Scientist: The surface this binder covers is a strand near the target's N-terminus, together with a helix and tail at its C-terminus. The target is an ACT domain-containing protein from Candidatus Desantisbacteria, possibly just one domain of it.

Target sequence: MVNARLGKEVYVETPDEVGMLAKISTVLAGAGINIQAICGYGEGGKAKFRIVTSDNKKTMDTLKPLKFTMKEQEIVFLELEDKTGAISEVCRKLSSEKANLTHIYGTTSSISGKSLLIISSNDNVKIAKLFV

Starting minibinder, 87 residues: SLEEDKEFAFNLFDEVYEEFEKVGNISEMEPKAEKGGLPYVKVKVNADEKDAKKAAEKVKKKLGVEYKMKKEGDDLVFTLKKKKKSN

Here is the predicted structure of the unmutated complex.
């Protein structure tokens, strides 16, 4: 079973320097903020992080003194059973509906056995509707 | 039918998104249409309560839904649901 909802991630750009992820994660942990999913990569000489947290507003407020470029970005959350073929079924549906994705990442969620996919597209409202 | 309920949930989702984006920051929004239940949309928004209720009233007027609101911290959570027909 797939549960879909619209939501938001925190997008952060930093200098492409060693230790930046540790810096961000340590600051957020000190503020009591749980990171539910994170995607980090280098692009154009910068490090870029996409972070799903327990409290995005608090996350942005907590990181603000570090003076990184930050914003919230709309995404689709898909919660699905953590079993063989679950992600493949989602991907086939996205393909058959010709969804134009900007990015996708995921994580094993918790002891509950459910996985979380985070999807961004040109039309997130449409994507969220596909899985109702 | 389930297909009609899904279509209603889609229309409701669009209207909730449109109206609530005008009044606040939507942190989460979930459409539901399941067999055996009435279609609904749940929306979590950081907004002034009066403005959010005005948005909900516009959706109610346009689509004939009912709604409930609760507070979760600094956010407001609305559940907007298709009315059950009387028999």
């Amino acid at each position: 079973m797939v549960n879909a909802r619209l939501g938001k991630e925190v997008y952060v750009e930093t200098p492409d320097e060693v230790g930046m992820l540790a810096k961000i994660s340590t600051v957020l942990a000190g503020a009591g903020i749980n990171i539910q999913a994170i995607c980090g990569y280098g692009e154009g000489g910068k490090a870029k992080f996409r972070i799903v947290t327990s409290d995005n507003k608090k996350t942005m407020d907590t990181l603000k003194p570090l003076k990184f470029t930050m914003k919230e970005q709309e995404i689709v959350f898909l919660e699905l059973e953590d079993k063989t073929g679950a992600i493949s079924e989602v991907c086939r549906k996205l393909s058959s509906e010709k969804a134009n994705l900007t990015h996708i990442y995921g994580t094993t969620s918790s002891i509950s056995g459910k996985s979380l996919l985070i999807i961004s597209s040109n039309d997130n409202v449409k994507i969220a509707k596909l899985f109702v | 039918s389930l297909e009609e309920d899904k279509e209603f949930a889609f229309n409701l989702f669009d209207e909730v998104y449109e109206e609530f984006e005008k009044v606040g920051n939507i942190s989460e929004m979930e459409p539901k249409a399941e067999k055996g239940g009435l279609p609904y949309v749940k929306v979590k928004v950081n907004a002034d309560e009066k403005d959010a209720k005005k948005a909900a009233e516009k959706v109610k007027k346009k689509l004939g839904v009912e709604y409930k609101m609760k507070k979760e911290g600094d956010d407001l959570v609305f559940t907007l649901k298709k009315k059950k027909k009387s028999n």

How do they meet?

Colleague: The binder's first strand pairs with the target strand around Arg5 and Leu6, while its first helix lies against target Leu6, Val125, Lys129 and Val132. All structures and binding outcomes here are computed, not measured.

Scientist: Each round is compared with the baseline, the best design so far. What does the binder replacement Glu28Tyr do?

Colleague: It is predicted to weaken binding. Glu28, on the binder strand, rests against target Arg5 and forms a salt bridge with it. Tyrosine keeps the packing but loses the charge pairing, which may be the cost in this setting.

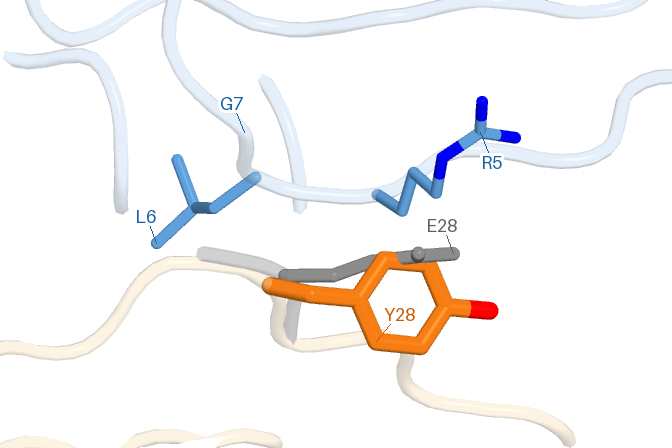
Glu28Tyr beside target Arg5, Leu6 and Gly7, with the old side chain gray, the new one orange and target residues blue. These views use one predicted model apiece and draw its polar contacts as dashes; the text counts only contacts that most of the models share.

Scientist: And Phe13Tyr, in the binder helix?

Colleague: That is expected to reduce affinity sharply. Phe13 nestles among target Leu6, Val125, Ala128 and Lys129, and with tyrosine the model cannot place the binder reliably. This largely nonpolar patch probably accommodates a hydroxyl poorly.

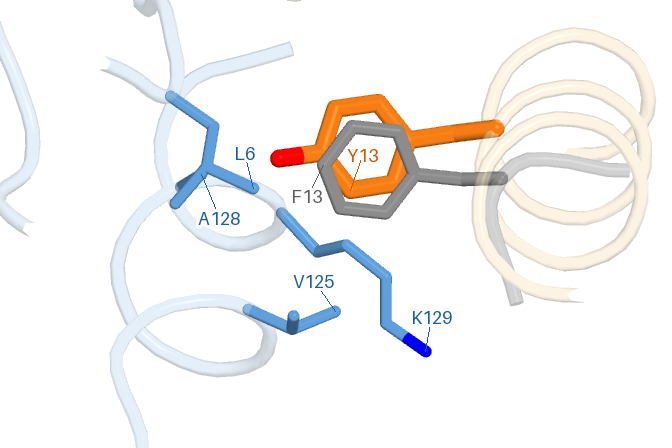
Phe13Tyr with target Leu6, Val125, Ala128 and Lys129.

Scientist: What about Asp14His+Tyr17Glu?

Colleague: The pair is predicted to be very harmful. In the binder helix, Asp14 forms a salt bridge with target Lys129, while Tyr17 covers target Leu6 and Val125 and hydrogen-bonds to Glu74. The variant has no dependable bound structure, and this round cannot apportion the blame.

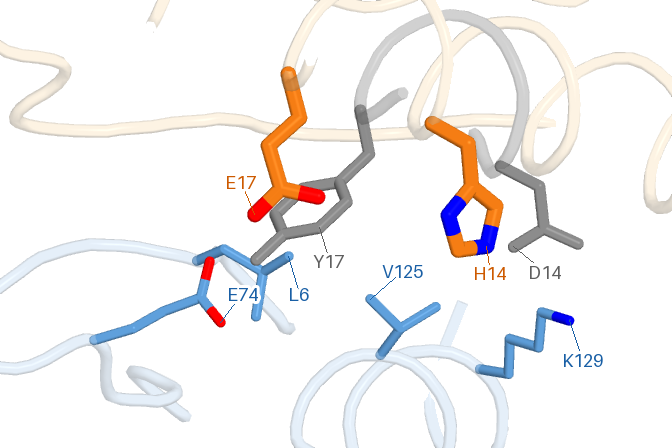
Asp14His+Tyr17Glu with target Leu6, Glu74, Val125 and Lys129.

Scientist: How does Lys6Trp+Glu30Tyr fare?

Colleague: It is predicted to be harmless, without a gain. Tryptophan leans on target Val132, which binder Lys6 only grazes, and tyrosine lies against target Arg5 as Glu30 does. Binder Pro31 and Lys32 lose their contacts with target Val132 and Asn3, perhaps offsetting the new packing.

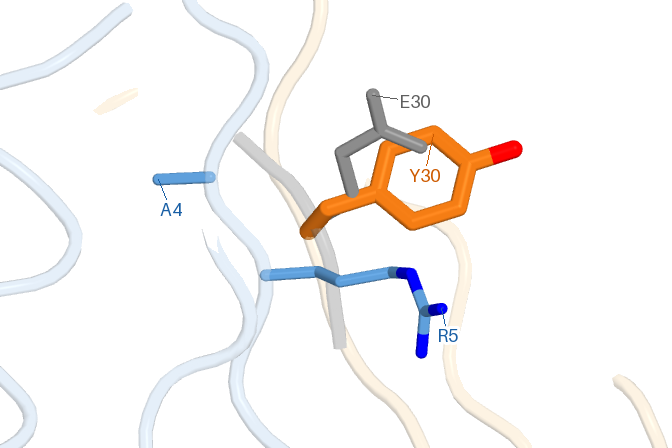
Glu30Tyr with target Ala4 and Arg5.

Scientist: And Pro31Lys?

Colleague: By the model, that design is far less likely to bind. Pro31, on the binder strand, sits against target Val132, and lysine leaves the binder's placement uncertain. A long, charged side chain may suit that nonpolar spot badly, or proline's rigid backbone may matter.

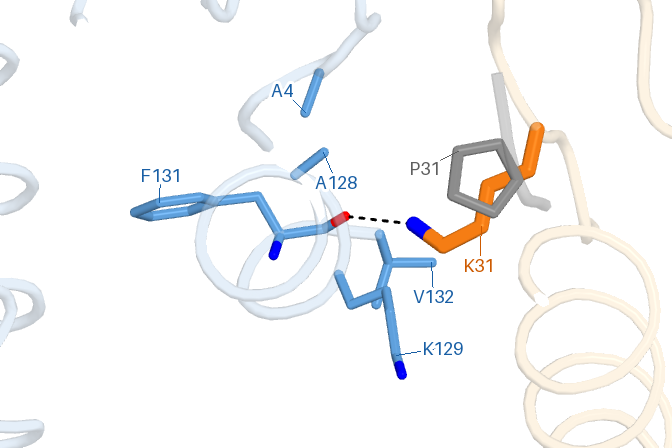
Pro31Lys with target Ala4, Ala128, Phe131 and Val132.

Scientist: What does Tyr17Glu do alone?

Colleague: It is expected to reduce affinity. The ring's packing and hydrogen bond disappear, and a negative charge lands near target Glu74, probably repelling it. Binder Phe13 also loses touch with target Ala128 and Lys129. The drop is smaller than with Asp14His included, suggesting that the histidine adds harm of its own.

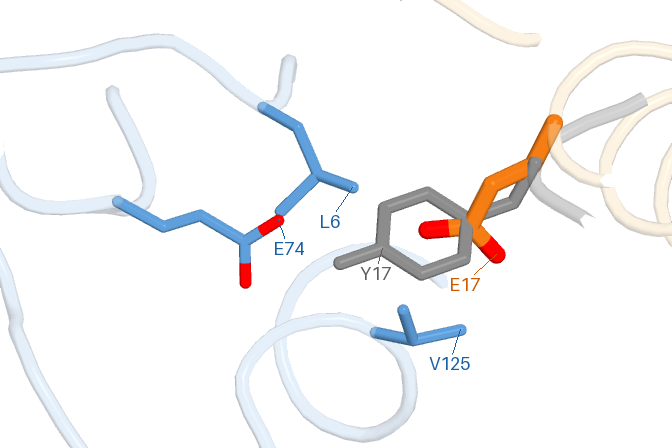
Tyr17Glu with target Leu6, Glu74 and Val125.

Scientist: What happens with Lys6Tyr+Phe10Met?

Colleague: Predicted affinity is about unchanged, so the starting design remains the baseline. Binder Phe10 spans target Lys129 and Val132, whereas methionine reaches only Lys129. The tyrosine, one helical turn away, picks up Val132 and may compensate.

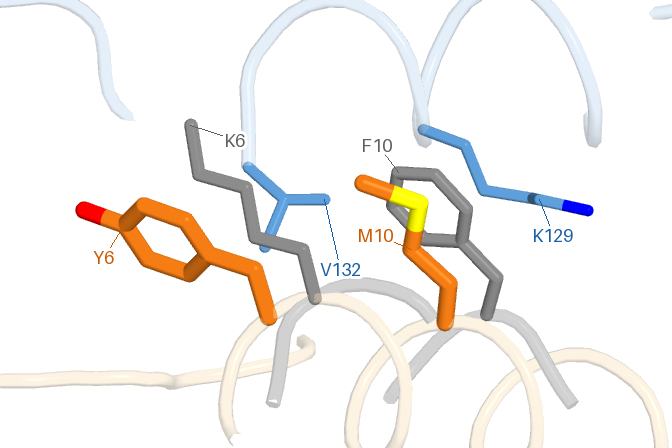
Lys6Tyr+Phe10Met with target Lys129 and Val132.

Scientist: And Met29Leu, on the binder strand?

Colleague: It is predicted to strengthen binding, and becomes the baseline. Leucine keeps the backbone hydrogen bond to target Leu6 and adds packing against that residue, so its branched shape seems to fit better. Binder Lys6 also gains a hydrogen bond to the backbone of target Val132, while binder Phe13 loses contact with target Ala128.

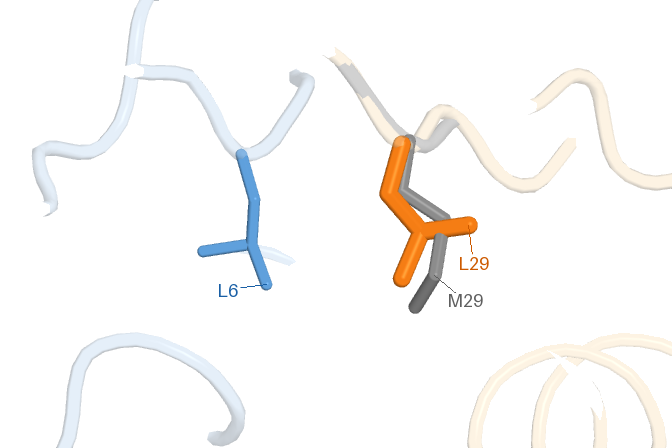
Met29Leu with target Leu6.

Scientist: What about Lys6Tyr+Asp74Tyr?

Colleague: Together they are expected to reduce affinity greatly. Binder position 6 trades its hydrogen bond to target Val132 for packing, and position 74, in a binder loop, has no lasting target contact either way. Since Lys6Tyr is tolerated in an earlier pairing, the contacts hardly explain so large a drop.

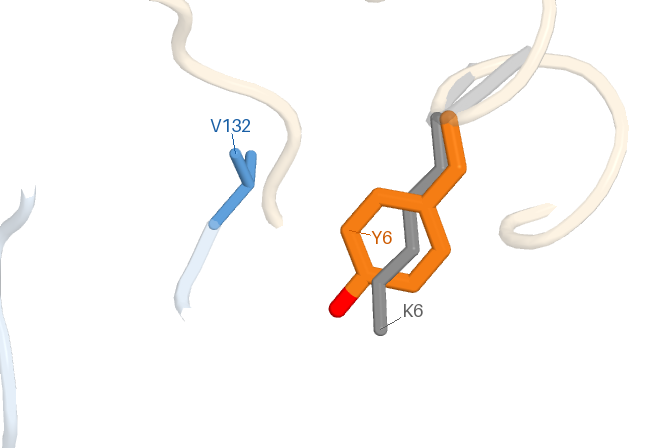
Lys6Tyr with target Val132.

Scientist: How does Phe13Ile fare?

Colleague: It is predicted to be harmless, but is not adopted. Isoleucine keeps contact with target Lys129 and gives up Leu6 and Val125. Binder Tyr17 gains packing against target Glu74, while binder Lys6 and Lys32 lose their hydrogen bonds. Apparently position 13 accepts a smaller nonpolar group more readily than a hydroxyl-bearing ring.

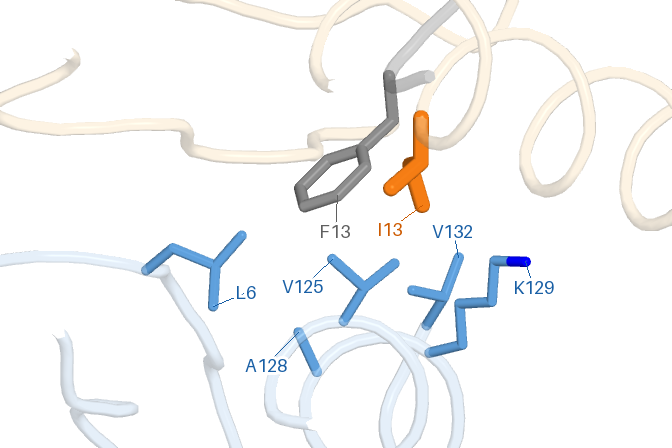
Phe13Ile with target Leu6, Val125 and Lys129.

Scientist: And Glu28Ala+Leu29Tyr?

Colleague: That variant is much less likely to bind, by the model, which finds no trustworthy arrangement for it. Alanine cannot form the salt bridge to target Arg5, and tyrosine may be too bulky where leucine meets target Leu6. Either or both could be responsible.

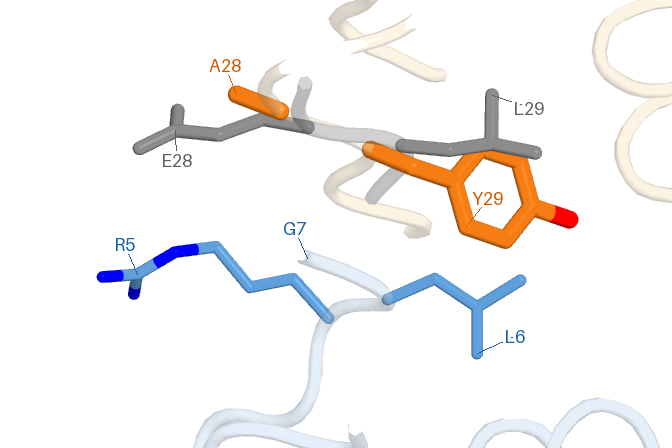
Glu28Ala+Leu29Tyr, laid onto the earlier design's pose, with target Arg5, Leu6 and Gly7.

Scientist: What does Phe13Ile+Gly37Arg do?

Colleague: It is expected to enhance affinity, and both replacements join the baseline. Isoleucine again keeps only target Lys129, but this time the hydrogen bonds from binder Lys6 and Lys32 survive. Phe13Ile alone is neutral, which points to a contribution from arginine. Yet binder loop position 37 has no stable target contact before or after, so the mechanism is unclear.

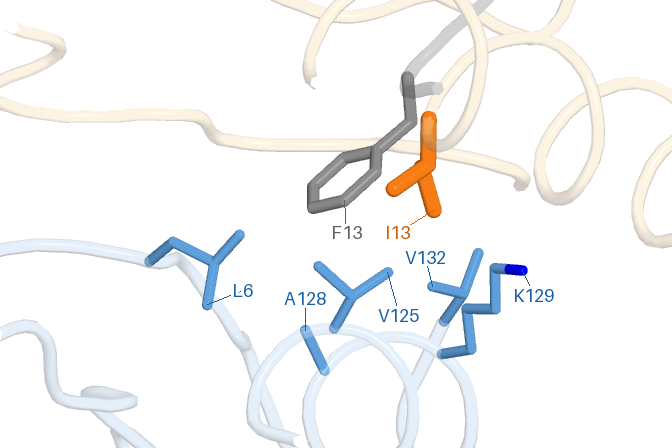
Phe13Ile with target Leu6, Val125, Ala128, Lys129 and Val132.

Scientist: And Phe10Val+Ala33Phe?

Colleague: Modelled binding stays about level, and the baseline stands. Valine retains target Lys129 but loses Val132, which the new phenylalanine in a binder loop covers where alanine only brushes it. Binder Lys6 and Pro31 also let go of Val132, so gains and losses may cancel.

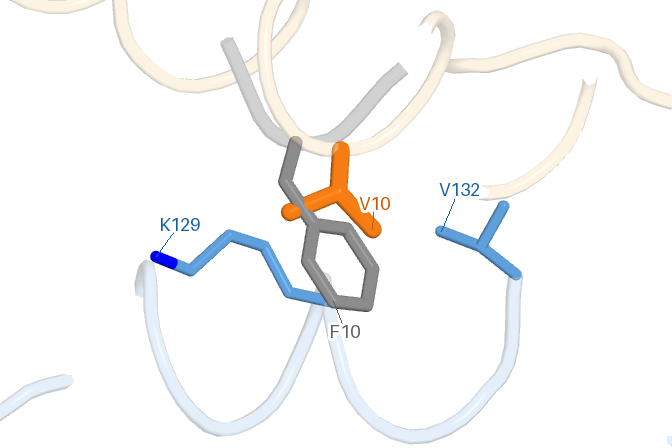
Phe10Val with target Lys129 and Val132.

Scientist: What about Glu28Phe+Lys32Leu?

Colleague: This pair is predicted to be harmful. Phenylalanine still lies along target Arg5 but forms no salt bridge, and leucine loses lysine's hydrogen bond to target Asn3. Binder Lys6 loses its bond to target Val132 too. Shedding several polar links together plausibly explains the result.

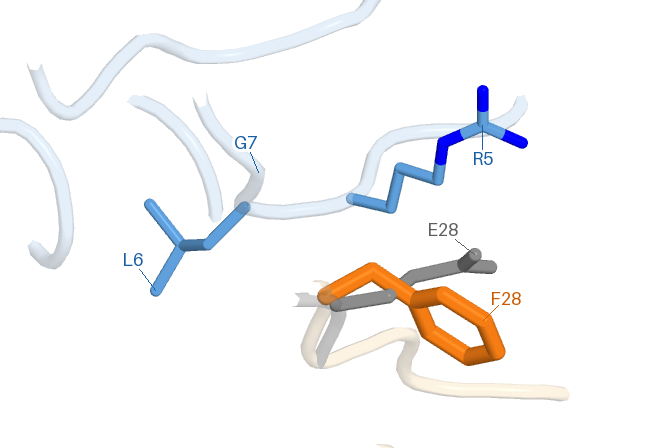
Glu28Phe with target Arg5, Leu6 and Gly7.

Scientist: How does Phe10Ile+Tyr17Leu fare?

Colleague: It is predicted to be helpful, and both are carried forward. Isoleucine preserves the packing against target Lys129 and Val132, and leucine keeps target Leu6 and Val125 while dropping tyrosine's contacts with Glu74. Binder Lys6 switches from hydrogen bonding to packing at Val132, and binder Glu21 no longer sits near target Glu74. A snugger fit or less repulsion could help, but neither replacement can be credited alone.

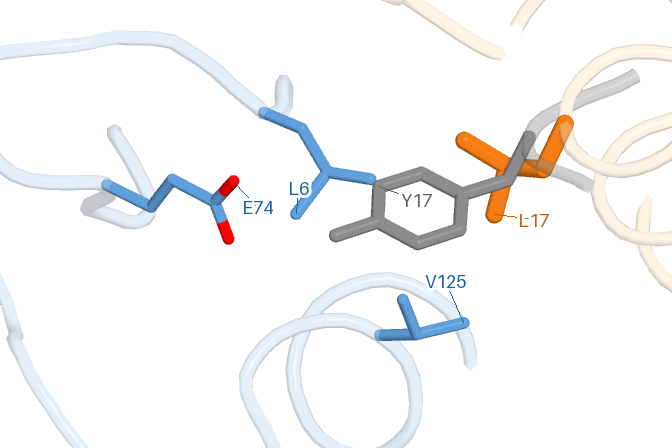
Tyr17Leu with target Leu6, Glu74 and Val125.

Scientist: And Asp74Thr in the binder?

Colleague: No real change in affinity is expected, so it is left out. Neither side chain at this loop position engages the target consistently.

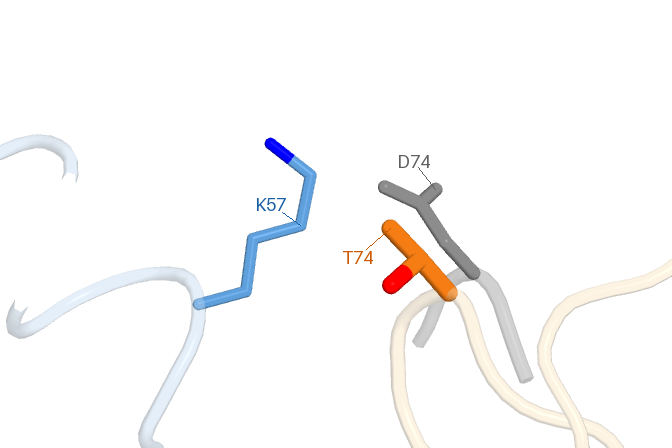
Asp74Thr with target Lys57.

Scientist: What happens with Ser27Glu+Glu28Tyr?

Colleague: The combination is predicted to be harmless, though it doesn't displace the baseline. Binder Ser27 only skims the target strand, and glutamate there approaches the like-charged target Glu72. Tyrosine again keeps the packing against target Arg5 without the salt bridge. The contacts don't explain why this is tolerated, but the bridge's value seems to depend on context.

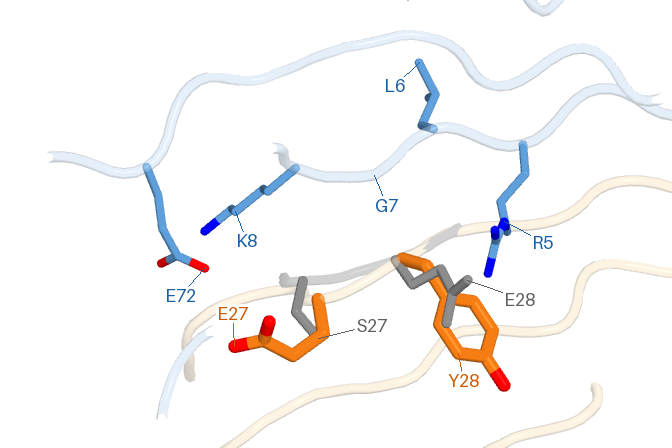
Ser27Glu+Glu28Tyr with target Arg5, Lys8 and Glu72.

Scientist: And Asn25Tyr+Pro31Ile?

Colleague: It is predicted to weaken binding severely. Tyrosine keeps asparagine's hydrogen bond to target Lys8, rests against that residue and bonds to target Glu72. Isoleucine gains packing and a backbone hydrogen bond with target Ala4, but both it and binder Ile10 lose target Val132. Added contacts evidently guarantee nothing. Losing proline may be the cause, as Pro31Lys also suggests, though this round doesn't isolate it.

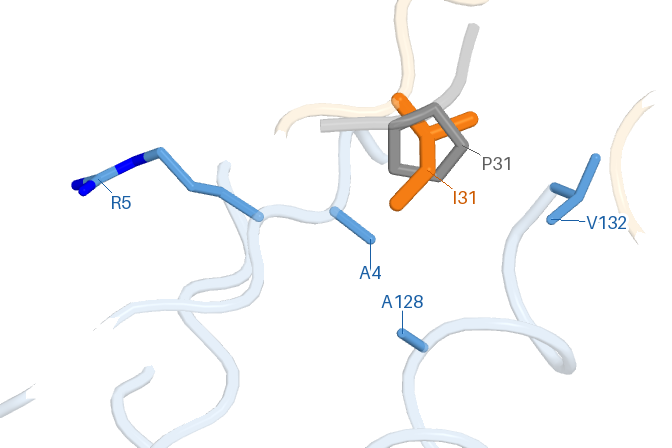
Pro31Ile with target Ala4, Arg5, Ala128 and Val132.

Scientist: Which design is best overall?

Colleague: The one carrying Phe10Ile+Phe13Ile+Tyr17Leu+Met29Leu+Gly37Arg. By the model, it is far more likely to bind than the starting design, and its interface is predicted with confidence.

Final sequence: SLEEDKEFAINLIDEVLEEFEKVGNISELEPKAEKGRLPYVKVKVNADEKDAKKAAEKVKKKLGVEYKMKKEGDDLVFTLKKKKKSN

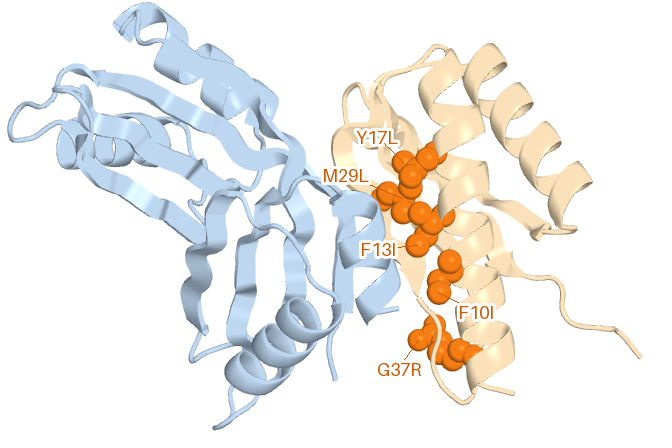
The whole final complex, with the target pale blue, the binder pale orange and side chains that differ from the start as orange spheres.

Scientist: So what does this target want from a binder?

Colleague: The predictions favor a helix with branched, nonpolar side chains: Ile10 and Ile13 against target Lys129, Ile10 also against Val132, and Leu17 over target Leu6 and Val125. Binder Asp14 supplies a negative partner for Lys129.

On the binder strand, they favor Leu29 pairing and packing with target Leu6, and Pro31 against target Val132. Polar links flank these, from binder Asn25, Glu28 and Lys32 to target Lys8, Arg5 and Asn3 respectively, with glutamate the safer choice at 28 though not always required. Binder Arg37 appears useful without a steady contact.

They argue against a hydroxyl-bearing ring at binder position 13, a negative charge at 17, replacing Pro31, combining a bulky ring at 29 with alanine at 28, and removing the polar side chains at 28 and 32 together.